# A minibinder against ribosomal protein uS4, one replacement at a time

The binder covered a largely helical, arginine-rich surface of bacterial uS4, a protein of the small ribosomal subunit. That surface brought together the helices near the start of the target sequence and its C-terminal tail.

Target sequence: MSEYSAQLREKQKLRRIYGLQERQFRGFFGKAERRAGITGEHLLKLLECRLDNVVYRLGFASSRKEARQLVNHGHLLLNGRKTDIPACVVKAGDVVEVRERSRALVPVLSALEAVDGRGIPGWLELDRATFKGTVRALPTKEEIALPVNEQMVVELYSR

Starting binder, 91 residues: NNFEEFLKKEKELKNKLQEEIKKYEDKLGEEFVKKVKEFLDTLKEKGLLIPELLKELIEKVKKMSPEEVKELMEKLMVFFKPFIEEAKAEQ

Co-folded model of the target and the binder:
């Protein structure tokens, strides 16, 4: 029971960080497990590369919840096309952009003013003048740097 | 793959546990059986069940008296209460 409860808590913590429901989280775990290699690392990379998370990391939103709303409402372009799917997984070379008519939104401008205090991950590049972010490369586990033991999540779903 | 098997077993074993508990309905009452069913449904929805736990519970319930089953389910409700309350706070 104590090992089980520790694994449950670790899964809940990771899920809460990205703001996902259990159904959504399990979907990403399934994708991670189907890839060759280390499932826990694939899970972290898939979650970190969600469009809503990338919008947050670039400084276009002050929280992942707010980023998800911006994406859902069609304020973001992915490679020049309106993309309203927060769960969309970005790839290296992708360009995420706040569409022109949305650049005056107070939440976007407020988030950009605050992003220097947070910092932008090295695997992303922000061009504030054009409201564009570029995915330079996919993040390594070390770059994600969450206070989560993802192996415990893998172990939970093996039980 | 392993995770697809996990999901299949979770569903099968949850249903089996509910069937085993229902066998105690005459002694424990319809309201208790309904309460346990709702509890297990909540745990599944919140991602709090695993096949290993369900299998262990089925084996225990098969060997218990009605009073022991009631006590076991009440202990599980206490154990999972913090996890359920945390999930509600996210909403």

Every structure and binding outcome here was computed, not measured. A script chose each replacement, and each mutant was built from and compared with the incumbent, meaning the best design up to that point.

## The binder's N-terminus and the aromatic contacts

The first mutant changed Asn2 to Ser, in the binder's opening loop, where Asn2 only grazed the target's Glu33. My read from the prediction was a probable gain in affinity. Ser2 grazed the same glutamate, so the contacts did not explain the gain, although serine often caps the start of a helix well. This mutant became the incumbent.

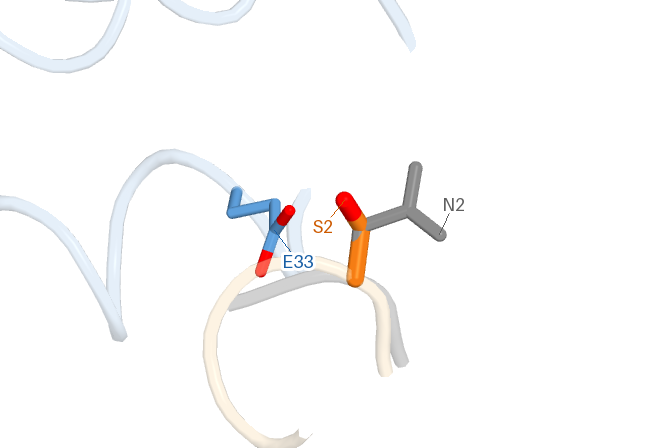
Asn2 to Ser beside the target's Glu33, with the old side chain in gray, the new one in orange and target residues in blue. Only one of the repeated predictions is pictured each time, with dashes for its possible hydrogen bonds; the text goes by what most predictions agree on, which may be fewer bonds.

Phe6 to Ile replaced a ring in the binder's helix 1 that lay against the target's Tyr157 and Arg159. The predicted effect on binding was very unfavorable. The mutant could not be placed on the target with confidence, so its contacts were unknown. A shorter, branched side chain presumably could not supply the flat face that tyrosine and arginine tend to favor.

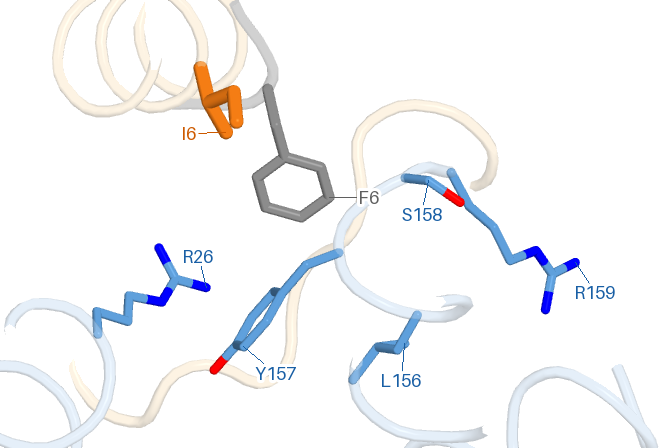
Phe6 to Ile, overlaid on the incumbent's pose, with the target's Arg26 and Leu156 through Arg159.

Phe83 to Val altered the binder's helix 4, where the ring rested on the target's Leu8 and Arg9. Modelled binding dropped sharply. Val83 made no lasting contact with the target, probably because it was too short to reach that surface.

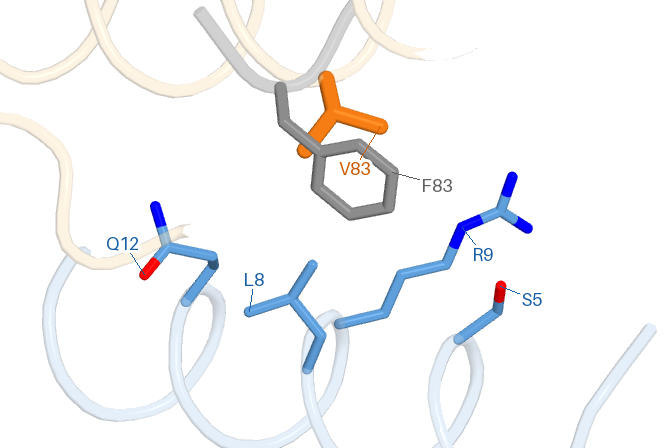
Phe83 to Val near the target's Ser5, Leu8, Arg9 and Gln12.

## Along the binder's helix 1

Lys16 to Glu reversed the charge of a binder residue that had no consistent contact with the target. After this replacement, the binder was predicted to bind about as before. Glu16 also stayed clear of the target, which likely explained the tolerance. Elsewhere, the binder's Phe79 picked up the target's Ser5, but the incumbent stayed.

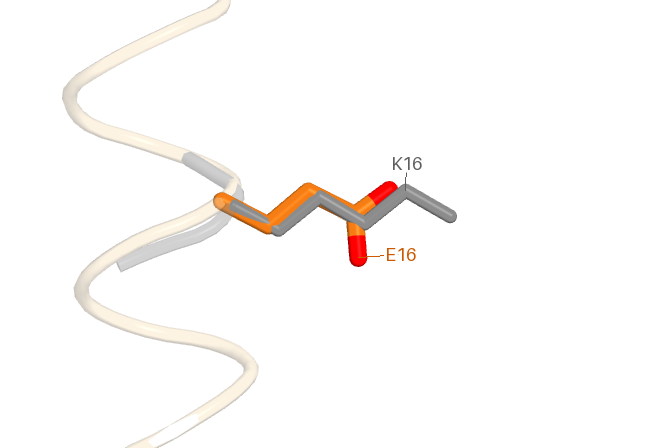
Lys16 to Glu, with no target residue close enough to be drawn.

Phe3 to Tyr added a hydroxyl to a binder ring nestled among the target's Arg26, Phe29, Gly30 and Tyr157, at a position whose backbone hydrogen-bonded to the target's Glu33. The computed call was strongly unfavorable. Tyr3 kept all those contacts and the binder's Phe79 again gained the target's Ser5, so the contacts offered no explanation. One possibility was that the hydroxyl was costly to bury in a snug pocket.

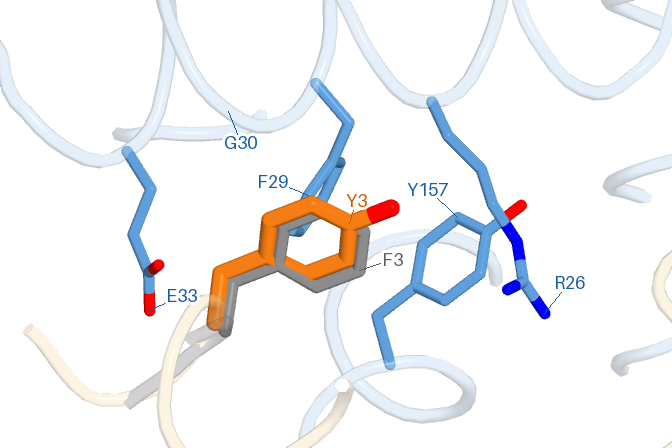
Phe3 to Tyr among the target's Arg26, Phe29, Gly30, Glu33 and Tyr157.

Tyr24 to Leu removed a ring farther along helix 1 that did not regularly touch the target. The prediction read as probably no real difference. Leu24 stayed off the interface too, suggesting that binding depended little on this side chain.

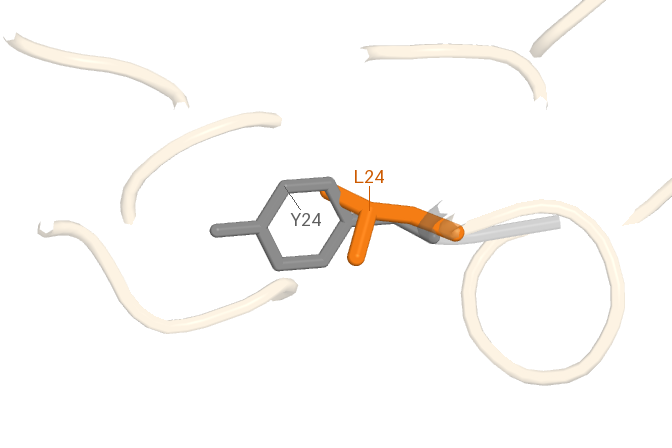
Tyr24 to Leu, with no target residue within drawing range.

## Around the target's C-terminal tail

Ser2 to Ile revisited the binder position that brushed the target's Glu33. The modelled effect was unfavorable. Ile2 lightly touched the target's Glu33, Tyr157 and Ser158, and the binder's Asn1 gained a hydrogen bond to Glu33, so extra contact did not mean a better design. Helix capping would fit the order seen here: serine is often best at it, asparagine capable and isoleucine poor.

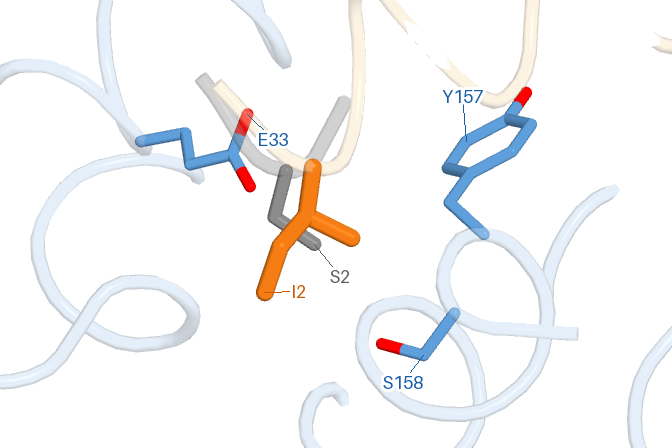
Ser2 to Ile beside the target's Glu33, Tyr157 and Ser158.

Phe6 to Val put a small branched residue in place of the binder ring lying on the target's Tyr157 and Arg159. Predicted binding fell steeply. As with isoleucine, no reliable pose emerged, which strengthened the inference that this spot needed a broad side chain.

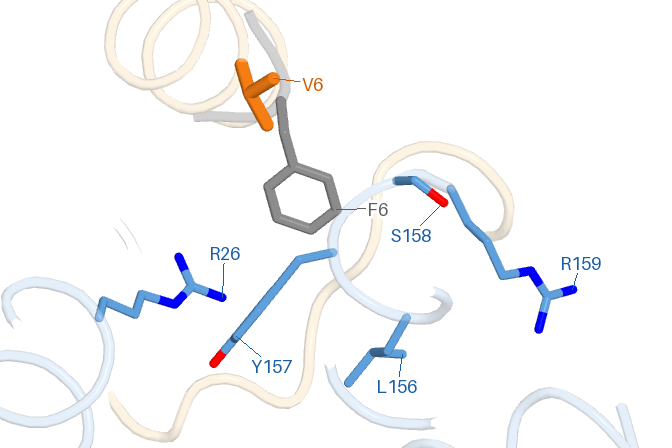
Phe6 to Val, overlaid on the incumbent's pose, with the target's Arg26 and Leu156 through Arg159.

Ile50 to Arg changed a residue in the binder's central loop that sat against the target's Tyr4, Leu156 and Arg159. Afterward, the binder was expected to bind far more loosely. Its position on the target became uncertain. A long, positive side chain probably suited neither the hydrophobic neighbors nor the like charge of Arg159.

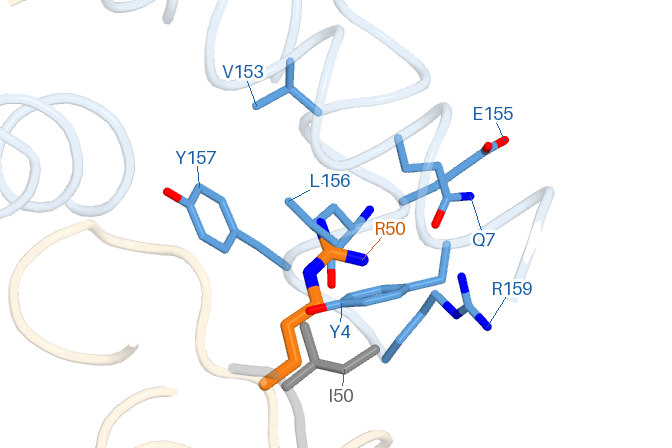
Ile50 to Arg, overlaid on the incumbent's pose, with target residues including Tyr4, Leu156 and Arg159.

## Along the target's first helix

Leu48 to Met lay in the same binder loop, where leucine contacted the target's Leu8 and made a backbone hydrogen bond with the target's Tyr4. The computed call was favorable. Met48 kept both interactions, leaving no obvious cause, though its flexible, unbranched chain may have fitted better against Leu8. This mutant, which also carried Ser2, became the incumbent.

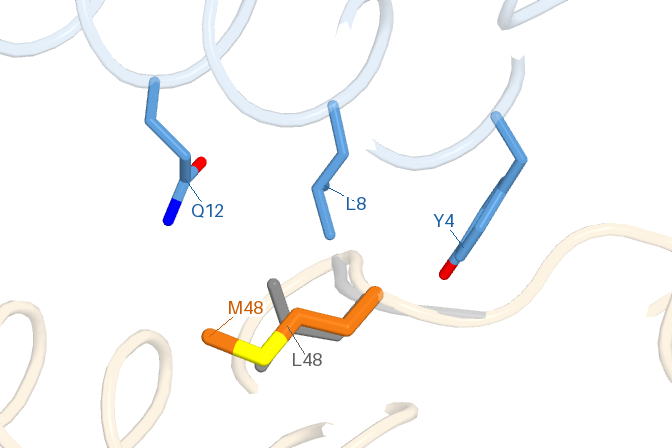
Leu48 to Met beside the target's Tyr4, Leu8 and Gln12.

Phe83 to Tyr added a hydroxyl to the binder ring resting on the target's Leu8 and Arg9. I read the prediction as essentially no change in affinity. Tyr83 retained that packing and hydrogen-bonded to Arg9. Meanwhile, the binder's Leu53 and Phe79 lost the target's Tyr4, and the binder's Glu86 lost its salt bridge to Arg9. These shifts may have cancelled out, and the incumbent kept Phe83. Set beside the valine result, this suggested that the ring's reach was what mattered.

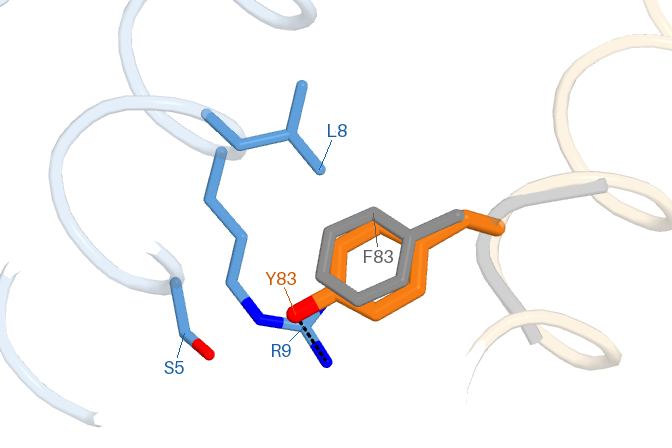
Phe83 to Tyr against the target's Ser5, Leu8 and Arg9.

Lys46 to Met removed a charge from the binder's helix 2, where lysine only skimmed the target's Lys11, Gln12 and Glu22. The predicted effect was neutral. Met46 made a backbone hydrogen bond with Lys11, but the side chain seemed to matter little at this edge, and the replacement was not kept.

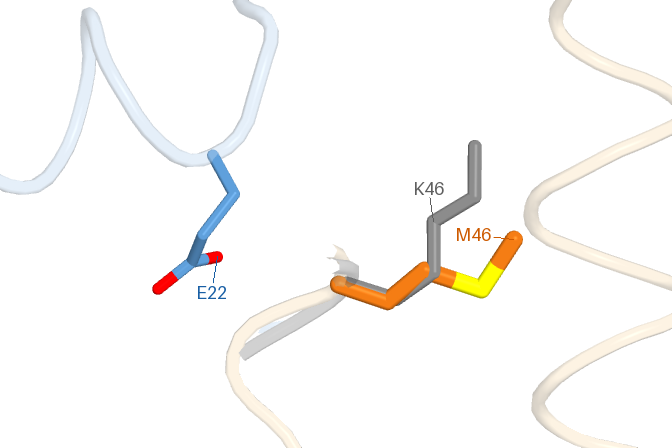
Lys46 to Met near the target's Glu22.

## The patches at the target's Arg26, Tyr4 and tail

Leu7 to Phe enlarged a helix 1 residue of the binder that leaned on the target's Arg26. Computed binding dropped by a wide margin. Phe7 still met Arg26, but the binder's Phe6 and Pro51 lost the target's Arg159, and the binder's Glu86 lost its salt bridge to the target's Arg9. The larger ring may have wedged the partners out of register.

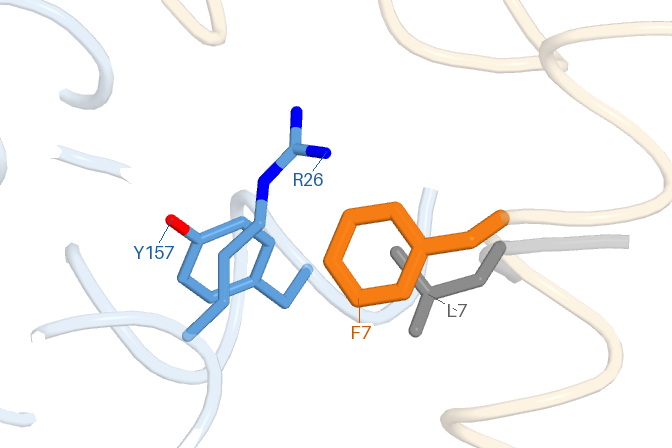
Leu7 to Phe beside the target's Arg26 and Tyr157.

Phe79 to Trp enlarged a helix 4 ring of the binder that covered the target's Met1 and Tyr4. With it, the binder was expected to bind much as before. Trp79 kept those contacts and reached the target's Ser5, while the binder's Leu53 lost Tyr4. There appeared to be room for a larger ring but no net reward, so Phe79 stayed.

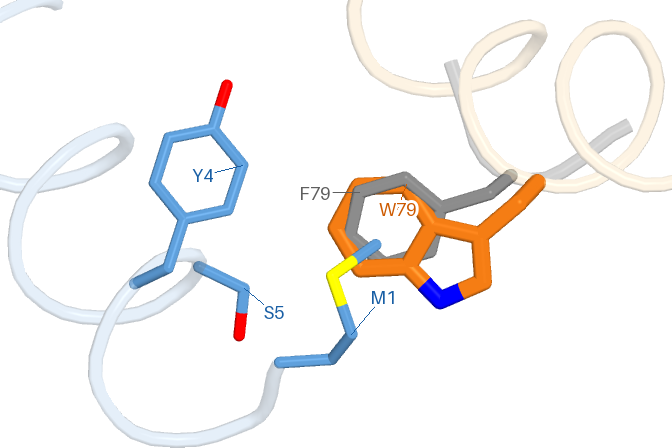
Phe79 to Trp against the target's Met1, Tyr4 and Ser5.

Gly47 to Trp added a side chain to a binder loop position whose backbone hydrogen-bonded to the target's Lys11. The modelled verdict was strongly unfavorable. Trp47 kept that bond and pressed against the target's Glu22 and Arg26. However, the binder's Leu7 lost its contact with Arg26, the binder's Glu10 lost its salt bridge to that arginine, and the binder's Phe6 lost the target's Arg159. The indole probably crowded out helix 1, and the loop may also have needed glycine's backbone freedom.

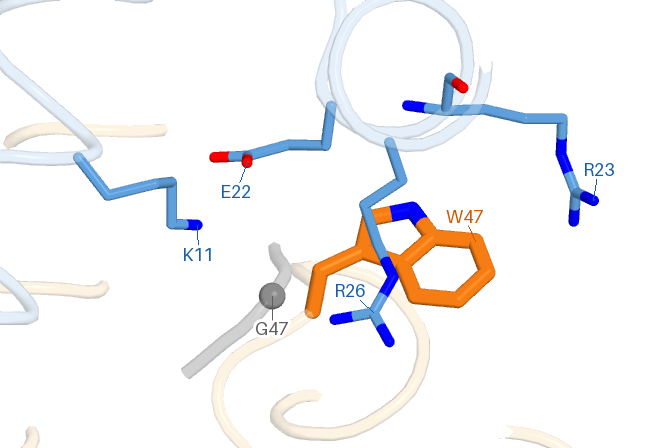
Gly47 to Trp near the target's Lys11, Glu22, Arg23 and Arg26.

Phe6 to Met offered a long, flexible chain in place of the binder ring on the target's Tyr157 and Arg159. My reading of the prediction was a large loss in affinity. Met6 touched Tyr157 but not Arg159, while the binder's Ile50 lost the target's Leu156 and the binder's Leu53 lost the target's Tyr4. With isoleucine, valine and methionine all faring badly, hydrophobicity alone seemed insufficient, and the flat ring was the likely requirement.

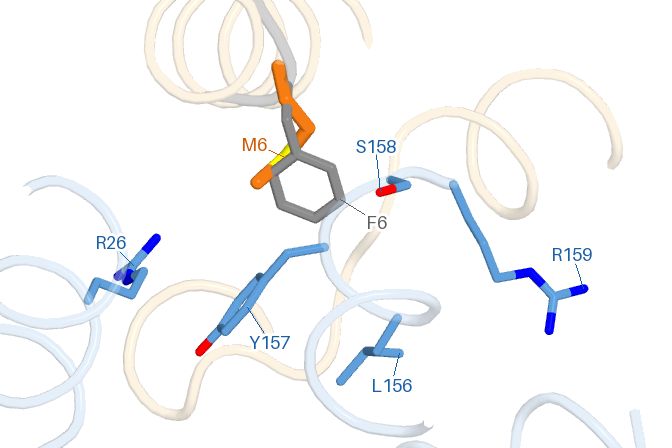
Phe6 to Met with the target's Arg26 and Leu156 through Arg159.

## What this surface of uS4 wanted

The best design carried Asn2 to Ser and Leu48 to Met. It was predicted to bind far better than the starting binder, with a confidently modelled interface.

Final sequence: NSFEEFLKKEKELKNKLQEEIKKYEDKLGEEFVKKVKEFLDTLKEKGMLIPELLKELIEKVKKMSPEEVKELMEKLMVFFKPFIEEAKAEQ

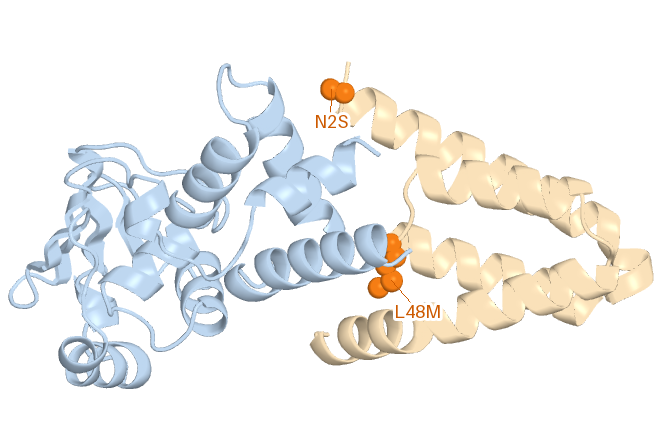
The final complex, with the target in pale blue, the binder in pale orange and the side chains that differ from the start as orange spheres.

The predictions favored an interface anchored by binder rings: Phe3 in the pocket around the target's Phe29, Phe6 against the target's Tyr157 and Arg159, and Phe or Tyr at position 83 over the target's Leu8 and Arg9. Binder position 79 accepted Phe or Trp. In the central loop they favored Gly47, Met48 and hydrophobic Ile50, and near the N-terminus, Ser2 and Leu7.

The binder's Glu10, Glu52, Glu86 and Glu90 formed salt bridges with target arginines, while its Leu53 and Phe80 lay against the target's Tyr4, though none of these was varied. Binder positions 16, 24 and 46 tolerated the replacements tried.

The predictions argued against isoleucine at binder position 2, a hydroxyl on the ring at 3, aliphatic side chains at 6, a short one at 83, extra bulk at 7 or 47, and a positive charge at 50.